Q: The target is an EF-hand domain-containing protein from Eukaryota.

Target sequence: MAAAAEQLTQEQLAEFKEAFSLFDKDGDGCITTKELGTVMRSLGQNPTEAELQDMINEVDADGNGTIDFAEFLSLMARKMKDTDSEEELKEAFRVFDKDQNGFISAVELRHVMTNLGEKLTDEEVDEMIREADVDGDGQINYEEFVKMMMVK

Starting minibinder: NEDEDEDEDEDEDNEEVQDRRFRRAYVLFIAIKNLRRRNTRGARLWARVLLKRLKKLAKKGNAAVKLIYLMALQ

Here is the predicted structure of the unmutated complex.
């Protein structure tokens, strides 16, 4: 069986372990309805306890009402088996490259940010452009975008 | 079209739609963590932008998508 955990690189496993450990402040190794409820409320939602339990049950393969690290890993790995990082990066790039000319301009960046409810100053836009390794024309091509997003 | 899942409350909560949201959410999560490690003002701005997009995905997302957002809130 190609176990879902076997399809994860050691780097991916370390990333998920680090992220999961941030929830495990009690040291019991589980995500509960309490943690999930906190996230839901941060999203502007007000779930009932039954709704939170239903959400946990969607991912809880052994039915014990919590999500342990093994279940979390299995879920992430199952969902990732069909993930093509290049395809999803191209989709992310297309959000910013409205003209589909292969570049993100300062104008396009500001436009996308307005749609997200952010108003960037010219200095902030310049800082974002400079973060990617531009060729000096104030634009970000796909290769620069990928490097910024995926290289540590 | 980039706003399809934002504007369409009629989108059914079906598995294929949620799998797409998850794939997008995962890539955004990884990018956010990488940007935070760079610790420059430009990278922090990009991370804030991507977190807002991830939040929009999580609002309509299933439990898996919401868990990704929860991981990114750190």
């Amino acid at each position: 069986m190609a176990a879902a955990a076997e399809q994860l690189t050691q780097e991916q496993l370390a990333e998920f372990k680090e992220a999961f450990s941030l929830f495990d402040k009690d040291g019991d190794g589980c995500i509960t309805t309490k943690e999930l409820g906190t996230v839901m409320r941060s999203l502007g939602q007000n779930p009932t306890e039954a709704e939170l339990q239903d959400m946990i049950n969607e991912v809880d393969a052994d039915g014990n009402g919590t999500i342990d690290f093994a279940e979390f890993l299995s879920l992430m790995a199952r969902k990732m088996k069909d993930t093509d990082s290049e395809e999803e990066l191209k989709e992310a790039f297309r959000v910013f490259d409205k003209d589909q000319n292969g570049f993100i301009s300062a104008v396009e960046l500001r436009h996308v940010m307005t749609n997200l409810g952010e108003k960037l100053t010219d200095e902030e836009v310049d800082e974002m452009i400079r973060e990617a390794d531009v060729d000096g024309d104030g634009q970000i091509n796909y290769e620069e975008f990928v490097k910024m997003m995926m290289v540590k | 079209n980039e706003d399809e899942d934002e504007d369409e409350d009629e989108d059914e909560d079906n598995e294929e739609v949620q799998d797409r949201r998850f794939r997008r959410a995962y890539v955004l999560f990884i990018a956010i963590k990488n940007l935070r490690r760079r610790n420059t003002r430009g990278a922090r701005l990009w991370a804030r932008v991507l977190l807002k997009r991830l939040k929009k995905l999580a609002k309509k997302g299933n439990a898996a998508v919401k868990l990704i957002y929860l991981m990114a809130l750190q």

A: All structures here are computed rather than measured, as is every verdict on whether a swap strengthens, weakens or maintains binding.

Q: How does the first trial, L67I/M71E/L73F, fare?

A: It comes out behind the starting design in the prediction. In the binder's third helix, Met71 lies against target Ala19, Phe20, Phe23 and Phe72. Glu71 puts a charge among Ala19, Leu22 and Phe23, probably a costly move in such oily surroundings. Meanwhile, binder residue 67 trades target Ile31 and Ile67 for Phe23 and Phe72, and Phe73 reaches target Leu43, so the blame may be shared.

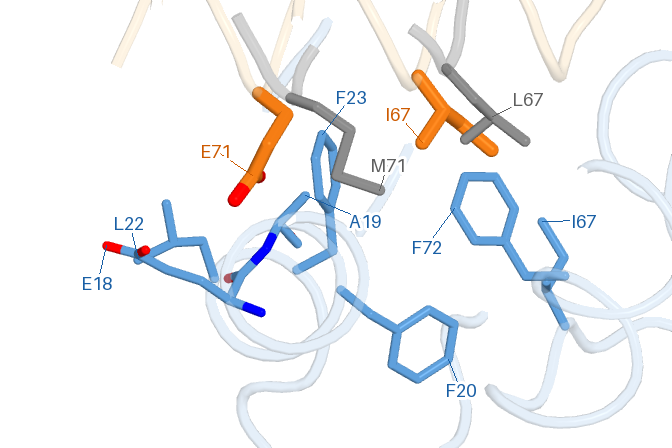
M71E and L67I near target Ala19, Phe23 and Phe72, with old side chains gray, new ones orange and target residues blue. Dashes in these pictures mark polar contacts in a single prediction; a bond that most other predictions lack is treated as absent in the text.

Q: What about I30R/R53L?

A: This is expected to be a stronger binder and becomes the running best. In the second helix, Arg53 touches target Val95, whereas Leu53 also meets Phe96 and Leu116, a nonpolar patch that plausibly prefers leucine. In the first helix, Arg30 gives up isoleucine's contact with target Met150 and only grazes Gln12. Leu53 looks the likelier contributor, though neither swap is tested alone.

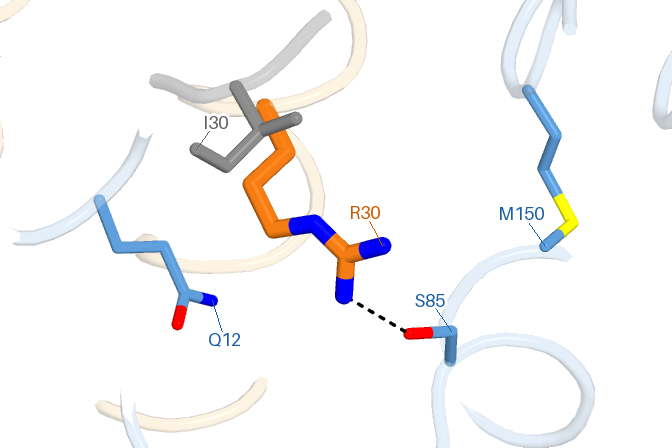
I30R with target Gln12, Ser85 and Met150.

Q: What happens with F22D/L50S/L67I?

A: The prediction puts it behind the running best. Binder Phe22 rests on target Met76, Lys79 and Met80, while Asp22 keeps only Lys79, adding a salt bridge to it. Ser50 loses leucine's contact with target Met149, and binder residue 67 shifts from target Met76 to Ile31 and Phe72. The new charge pair probably cannot repay the lost nonpolar packing.

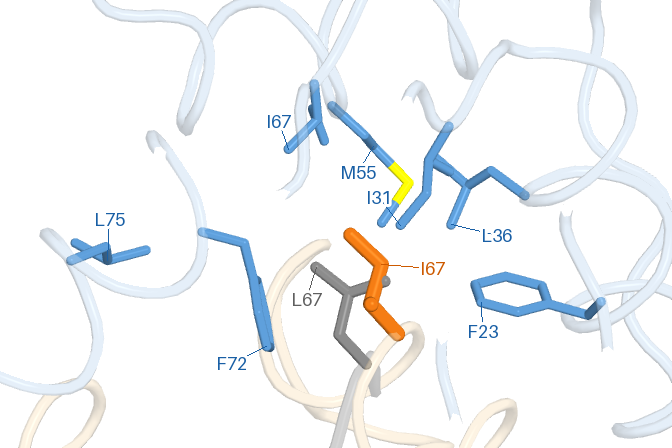
L67I among target Phe23, Ile31 and Phe72.

Q: And R30L/A47R/L54G/N62S?

A: It comes out about level in the prediction, so the running best stays. Leu30 regains target Met150, suggesting that this contact is not decisive. Binder positions 47 and 54 have no lasting target partner before or after, and loop residue 62 only brushes target Glu58 either way.

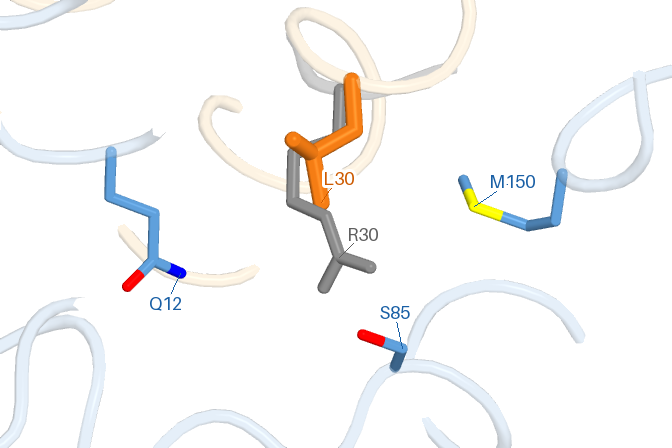
R30L with target Gln12, Ser85 and Met150.

Q: Where does E15P/V49A/L67F land?

A: Ahead in the prediction, and all three swaps are carried forward. Binder Leu67 touches target Met76, but Phe67 also reaches target Phe23, Leu36, Ile67 and Phe72, plausibly filling that hydrophobic pocket more fully. Ala49 keeps target Phe96 and Met113 while releasing Met128, and binder position 15 stays off the interface. The ring is an appealing explanation, but its effect is not isolated.

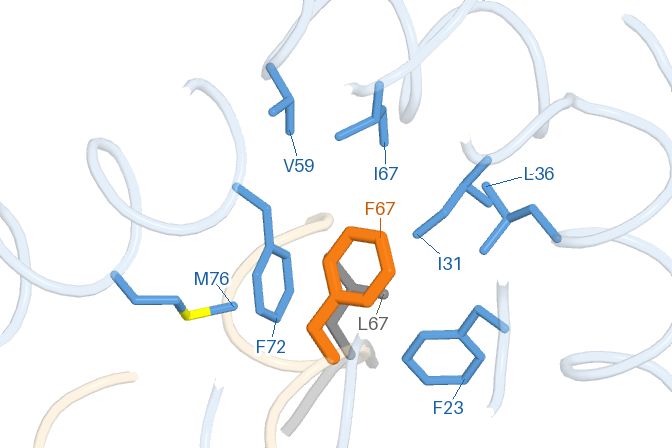
L67F among target Phe23, Leu36, Ile67, Phe72 and Met76.

Q: What does R24N/V27N/A64N/F67I do?

A: Predicted binding is about unchanged, and the swaps are not kept. Asn24 loses arginine's salt bridge to target Glu88. Asn27 leaves target Leu89 but hydrogen-bonds to Ser85, and Asn64 exchanges target Leu75 for Met76 and a hydrogen bond to Glu58. The binder's Ile67 sits against target Phe23, Met40, Met55 and Phe72. The new polar bonds may offset the losses.

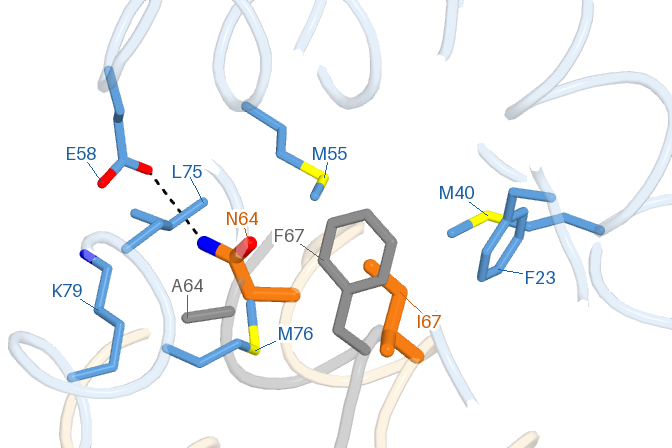
F67I and A64N with target Phe23, Met55, Glu58 and Met76.

Q: How about V27Y/N34L/K52E?

A: A far weaker binder is expected. Binder Lys52 forms a salt bridge with target Glu118 and a hydrogen bond to the Leu116 backbone; Glu52 loses both and sets like charges side by side. Leu34 cannot reproduce asparagine's hydrogen bonds to the target backbone at Met149 and Met150, and bulky Tyr27 loses valine's contact with target Leu89. Each could contribute.

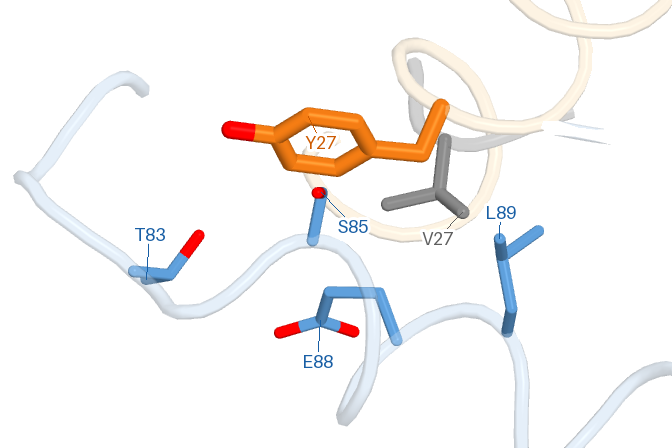
V27Y beside target Ser85, Glu88 and Leu89.

Q: What comes of Y26F/A31M?

A: It comes out behind in the prediction. Phe26 keeps target Met80 and adds Phe16, while Met31 extends beyond alanine's partner, target Met149, to Leu89, Ala92 and Phe145. These gains do not explain the result. However, binder Val27 loses target Ser85, and Asn34 loses its bond to the target's Met150 backbone, so the larger residue 31 may displace its neighbours.

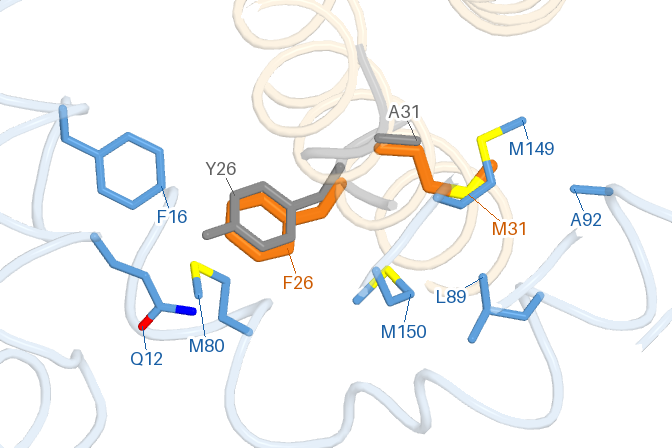
Y26F and A31M with target Phe16, Met80, Leu89 and Met149.

Q: And the trial with F29R/N39G?

A: The prediction is roughly a tie, leaving the running best in place. Binder Phe29 hardly reaches target Glu15, whereas Arg29 forms a salt bridge with it. Loop position 39 has no steady partner in either form. An extra salt bridge may be worth little when water competes for both charges.

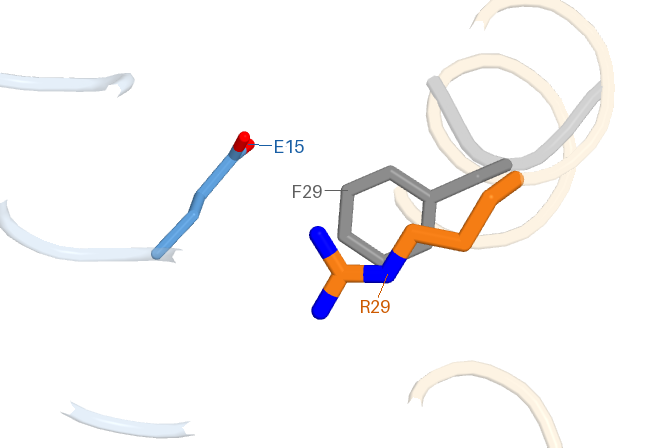
F29R beside target Glu15.

Q: How does N39P/K56R/F67L compare?

A: It too is level in the prediction and is set aside. Leu67 retains only target Phe72 from the ring's pocket. Arg56, unlike the lysine it replaces, hydrogen-bonds to target Asn115 and leans on Leu116, while Pro39 stays clear of the target. Gain and loss may cancel, or binder Phe67 may matter less than its contacts suggest.

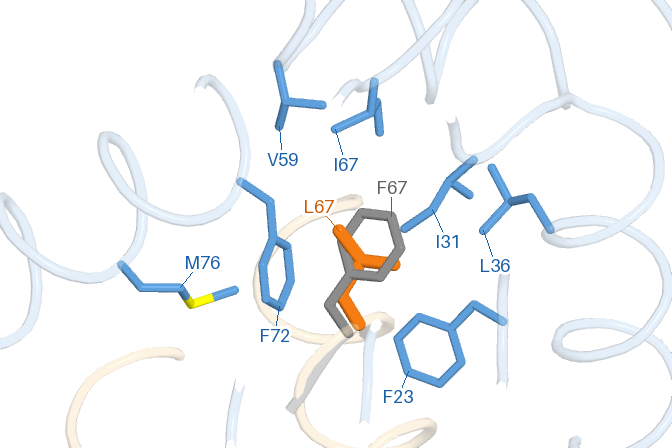
F67L among target Phe23, Leu36, Phe72 and Met76.

Q: What is the verdict on A31K/R48V/A58G?

A: This design is expected to be a weaker binder. Lys31 reaches target Leu89 and bonds to the Met149 backbone, but binder Asn34 loses its own bonds to target Met149 and Met150, again suggesting crowding. Val48 still touches target Glu118, without arginine's salt bridge. Binder position 58 has no stable contact either way, although glycine could loosen its helix.

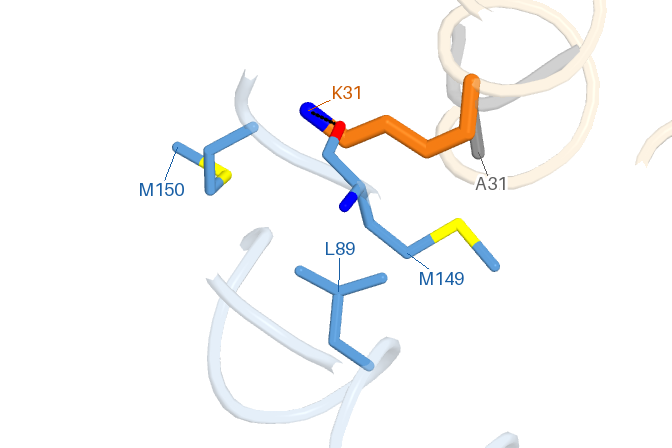
A31K with target Leu89, Met149 and Met150.

Q: What about R24E/A49V/K56R/Q74I?

A: It falls behind in the prediction. Glu24 replaces a salt bridge to target Glu88 with a negative charge near Glu88 and Glu91. Since neutral Asn24 is tolerated in an earlier combination, repulsion is a likelier cause than the missing bridge. Elsewhere, Val49 regains target Met128, Arg56 again finds target Asn115 and Leu116, and Ile74 keeps glutamine's contact with target Leu22.

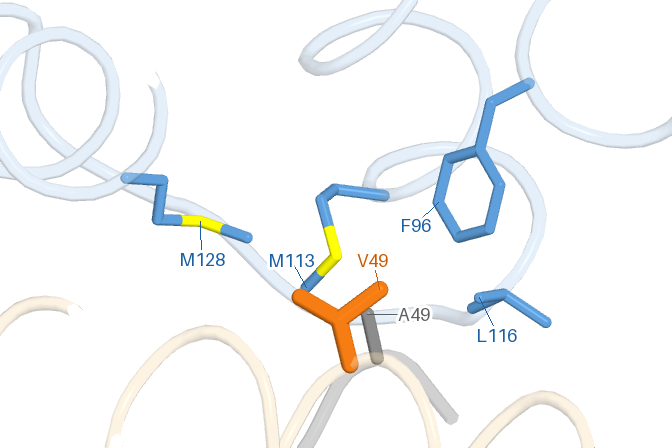
A49V with target Phe96, Met113 and Met128.

Q: How does R23N/K66G turn out?

A: Expected binding stays about the same, as does the running best. Asn23 gives up arginine's salt bridge to target Glu88 and hydrogen-bonds to Thr83 instead. Gly66 loses lysine's packing against target Met55. Neither long side chain appears essential.

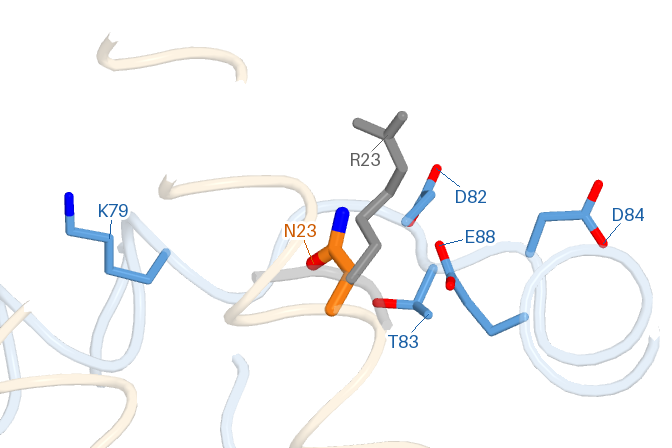
R23N near target Thr83 and Glu88.

Q: And A31L/F67M?

A: The pair comes out behind in the prediction. Leu31 adds target Leu89, but binder Val27 loses that same partner, and Asn34 loses its bond to target Met150. Met67 holds only target Phe23 and Phe72 in its pocket. Because other replacements of Phe67 appear in level designs, suspicion falls more on bulk at position 31.

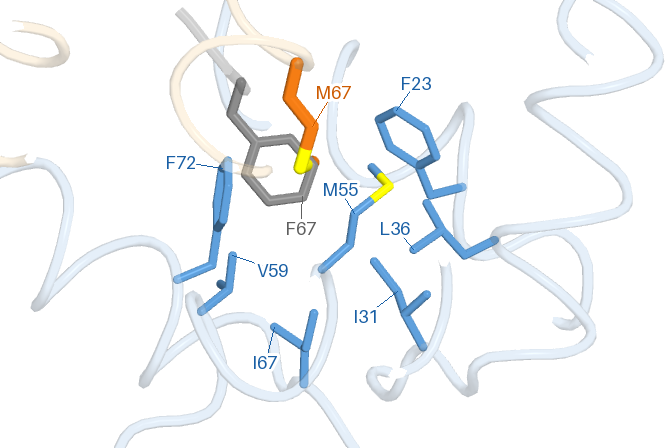
F67M among target Phe23, Leu36, Ile67 and Phe72.

Q: What does R23P/K66A give?

A: A draw in the prediction, so neither swap is adopted. Pro23 still lies against target Thr83 and Glu88, without the salt bridge, and Ala66 leaves target Met55 and merely skims Met40 and Leu43. Proline often disturbs helices, so this supports the idea that binder position 23 is permissive.

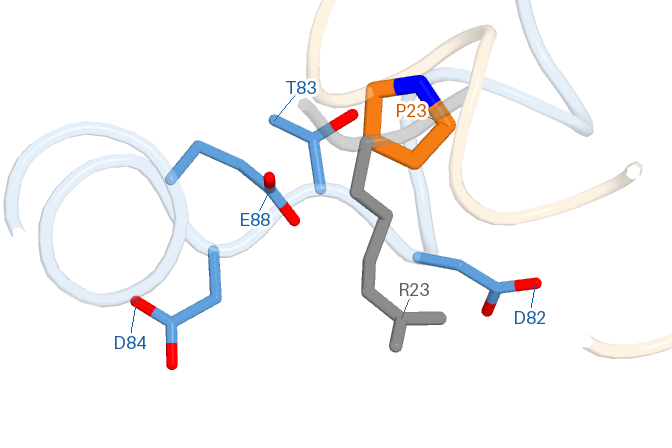
R23P near target Thr83 and Glu88.

Q: Where does D19E/K33I stand?

A: It is expected to bind more weakly than the running best. Binder Asp19 pairs with target Lys79, but the longer Glu19 scarcely touches it despite carrying the same charge. Ile33 rests against target Glu15 without lysine's salt bridge. Losing these charge pairs along the first helix is the likely cost, though their shares are unknown.

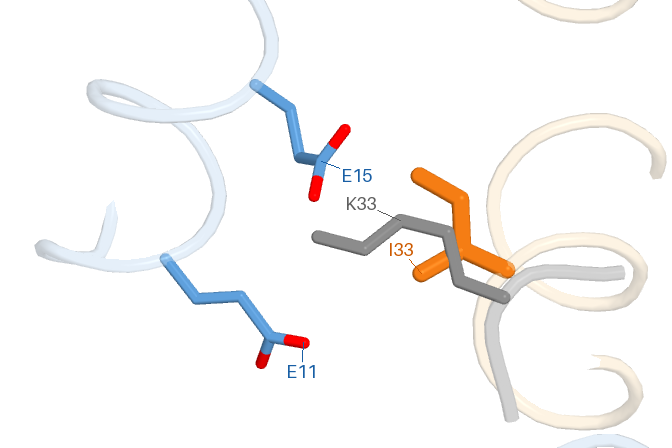
K33I with target Glu11 and Glu15.

Q: What happens with V27R/R38E/K55Y?

A: The prediction places it far behind. Binder Arg38 forms a salt bridge with target Glu131 and bonds to the backbone of Glu131 and Met148. Glu38 forfeits all of this and faces Glu131 with a like charge, probably a major penalty. Arg27 gains a bridge to target Asp84 but loses Ser85, while nearby binder Arg24 switches from target Glu88 to Glu91. Binder position 55 remains uninvolved.

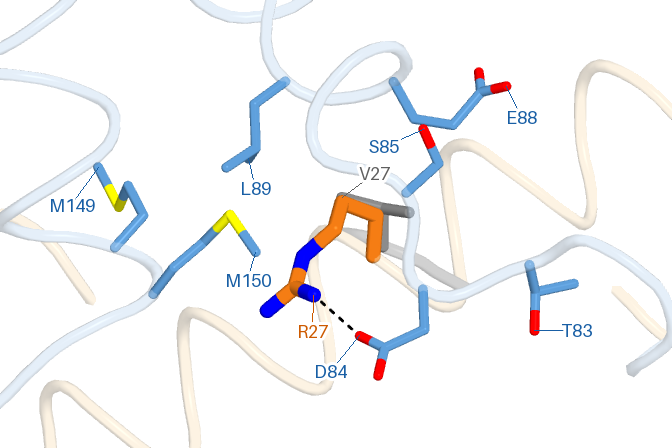
V27R among target Asp84, Ser85, Glu88 and Leu89.

Q: How about R23P/A63S/L70V?

A: It is about even in the prediction, and the running best holds. Pro23 again drops the bridge to target Glu88. Ser63 replaces alanine's packing against target Met55 and Glu58 with hydrogen bonding to both, and Val70 keeps target Phe23 while trading Leu43 for Val39. These look like fair exchanges. Binder Asn34 also loses its bond to target Met150, so that loss alone seems insufficient to explain the position 31 results.

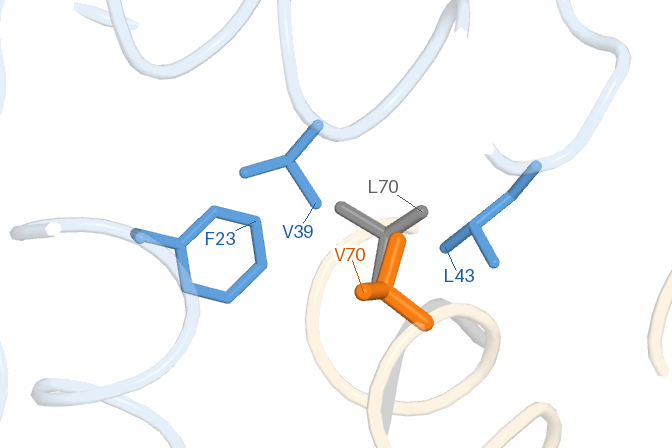
L70V with target Phe23, Val39 and Leu43.

Q: And N14D/F29R/L50I/N62E?

A: It comes out ahead in the prediction and becomes the running best. Ile50 keeps leucine's contact with target Met149 and adds Phe96. In the loop, Asn62 only brushes target Glu58, whereas Glu62 forms a salt bridge with target Lys79, despite the like charge of Glu58 nearby. Arg29 again pairs with target Glu15, and binder position 14 stays off the interface. Since F29R gives no clear gain alongside N39G, Ile50 and Glu62 are the likelier contributors, though neither is isolated.

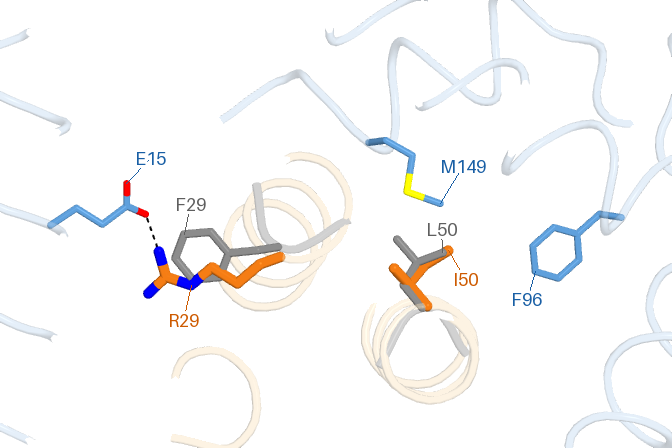
L50I and F29R with target Glu15, Phe96 and Met149.

Q: Which design is best overall?

A: That one, which is expected to be a far stronger binder than the start. It carries N14D/E15P/F29R/I30R/V49A/L50I/R53L/N62E/L67F.

Final sequence: NEDEDEDEDEDEDDPEVQDRRFRRAYVLRRAIKNLRRRNTRGARLWARAILKLLKKLAKKGEAAVKFIYLMALQ

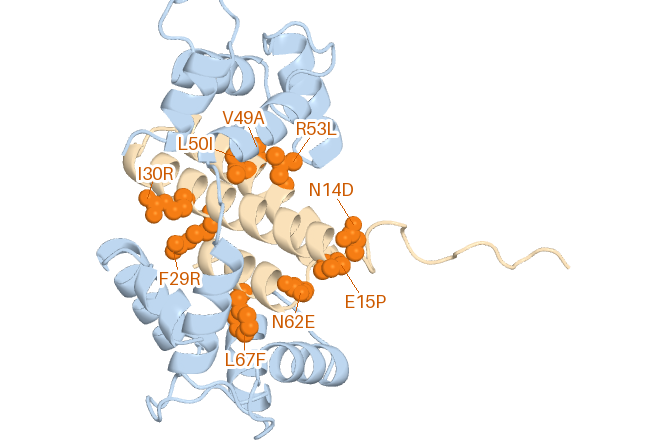
The whole final complex, with the target pale blue, the binder pale orange and side chains that differ from the start as orange spheres.

Q: What does this target want from a binder?

A: The predictions favor nonpolar side chains against its hydrophobic patches. Binder Ala49, Ile50 and Leu53 gather around target Phe96, together with Trp46, which is extensively packed but never varied. Binder Phe67, Leu70 and Met71 cover the region around target Ala19, Phe23 and Phe72, and Phe22 lies on target Met76 and Met80. Position 67 also accepts leucine or isoleucine in some combinations.

Around these patches, the predictions favor complementary charge: binder Arg24, Arg38, Arg48 and Lys52 facing target Glu88, Glu131 and Glu118, and binder Asp19 and Glu62 facing target Lys79. They also favor keeping the binder's Lys33, and a small Ala31 near the backbone-bonding Asn34, while positions 23 and 66 look forgiving. Bearing in mind that every swap comes in company, they argue against acidic residues at binder positions 24, 38 and 52, polar replacements at 22, 50 and 71, and bulk at 31.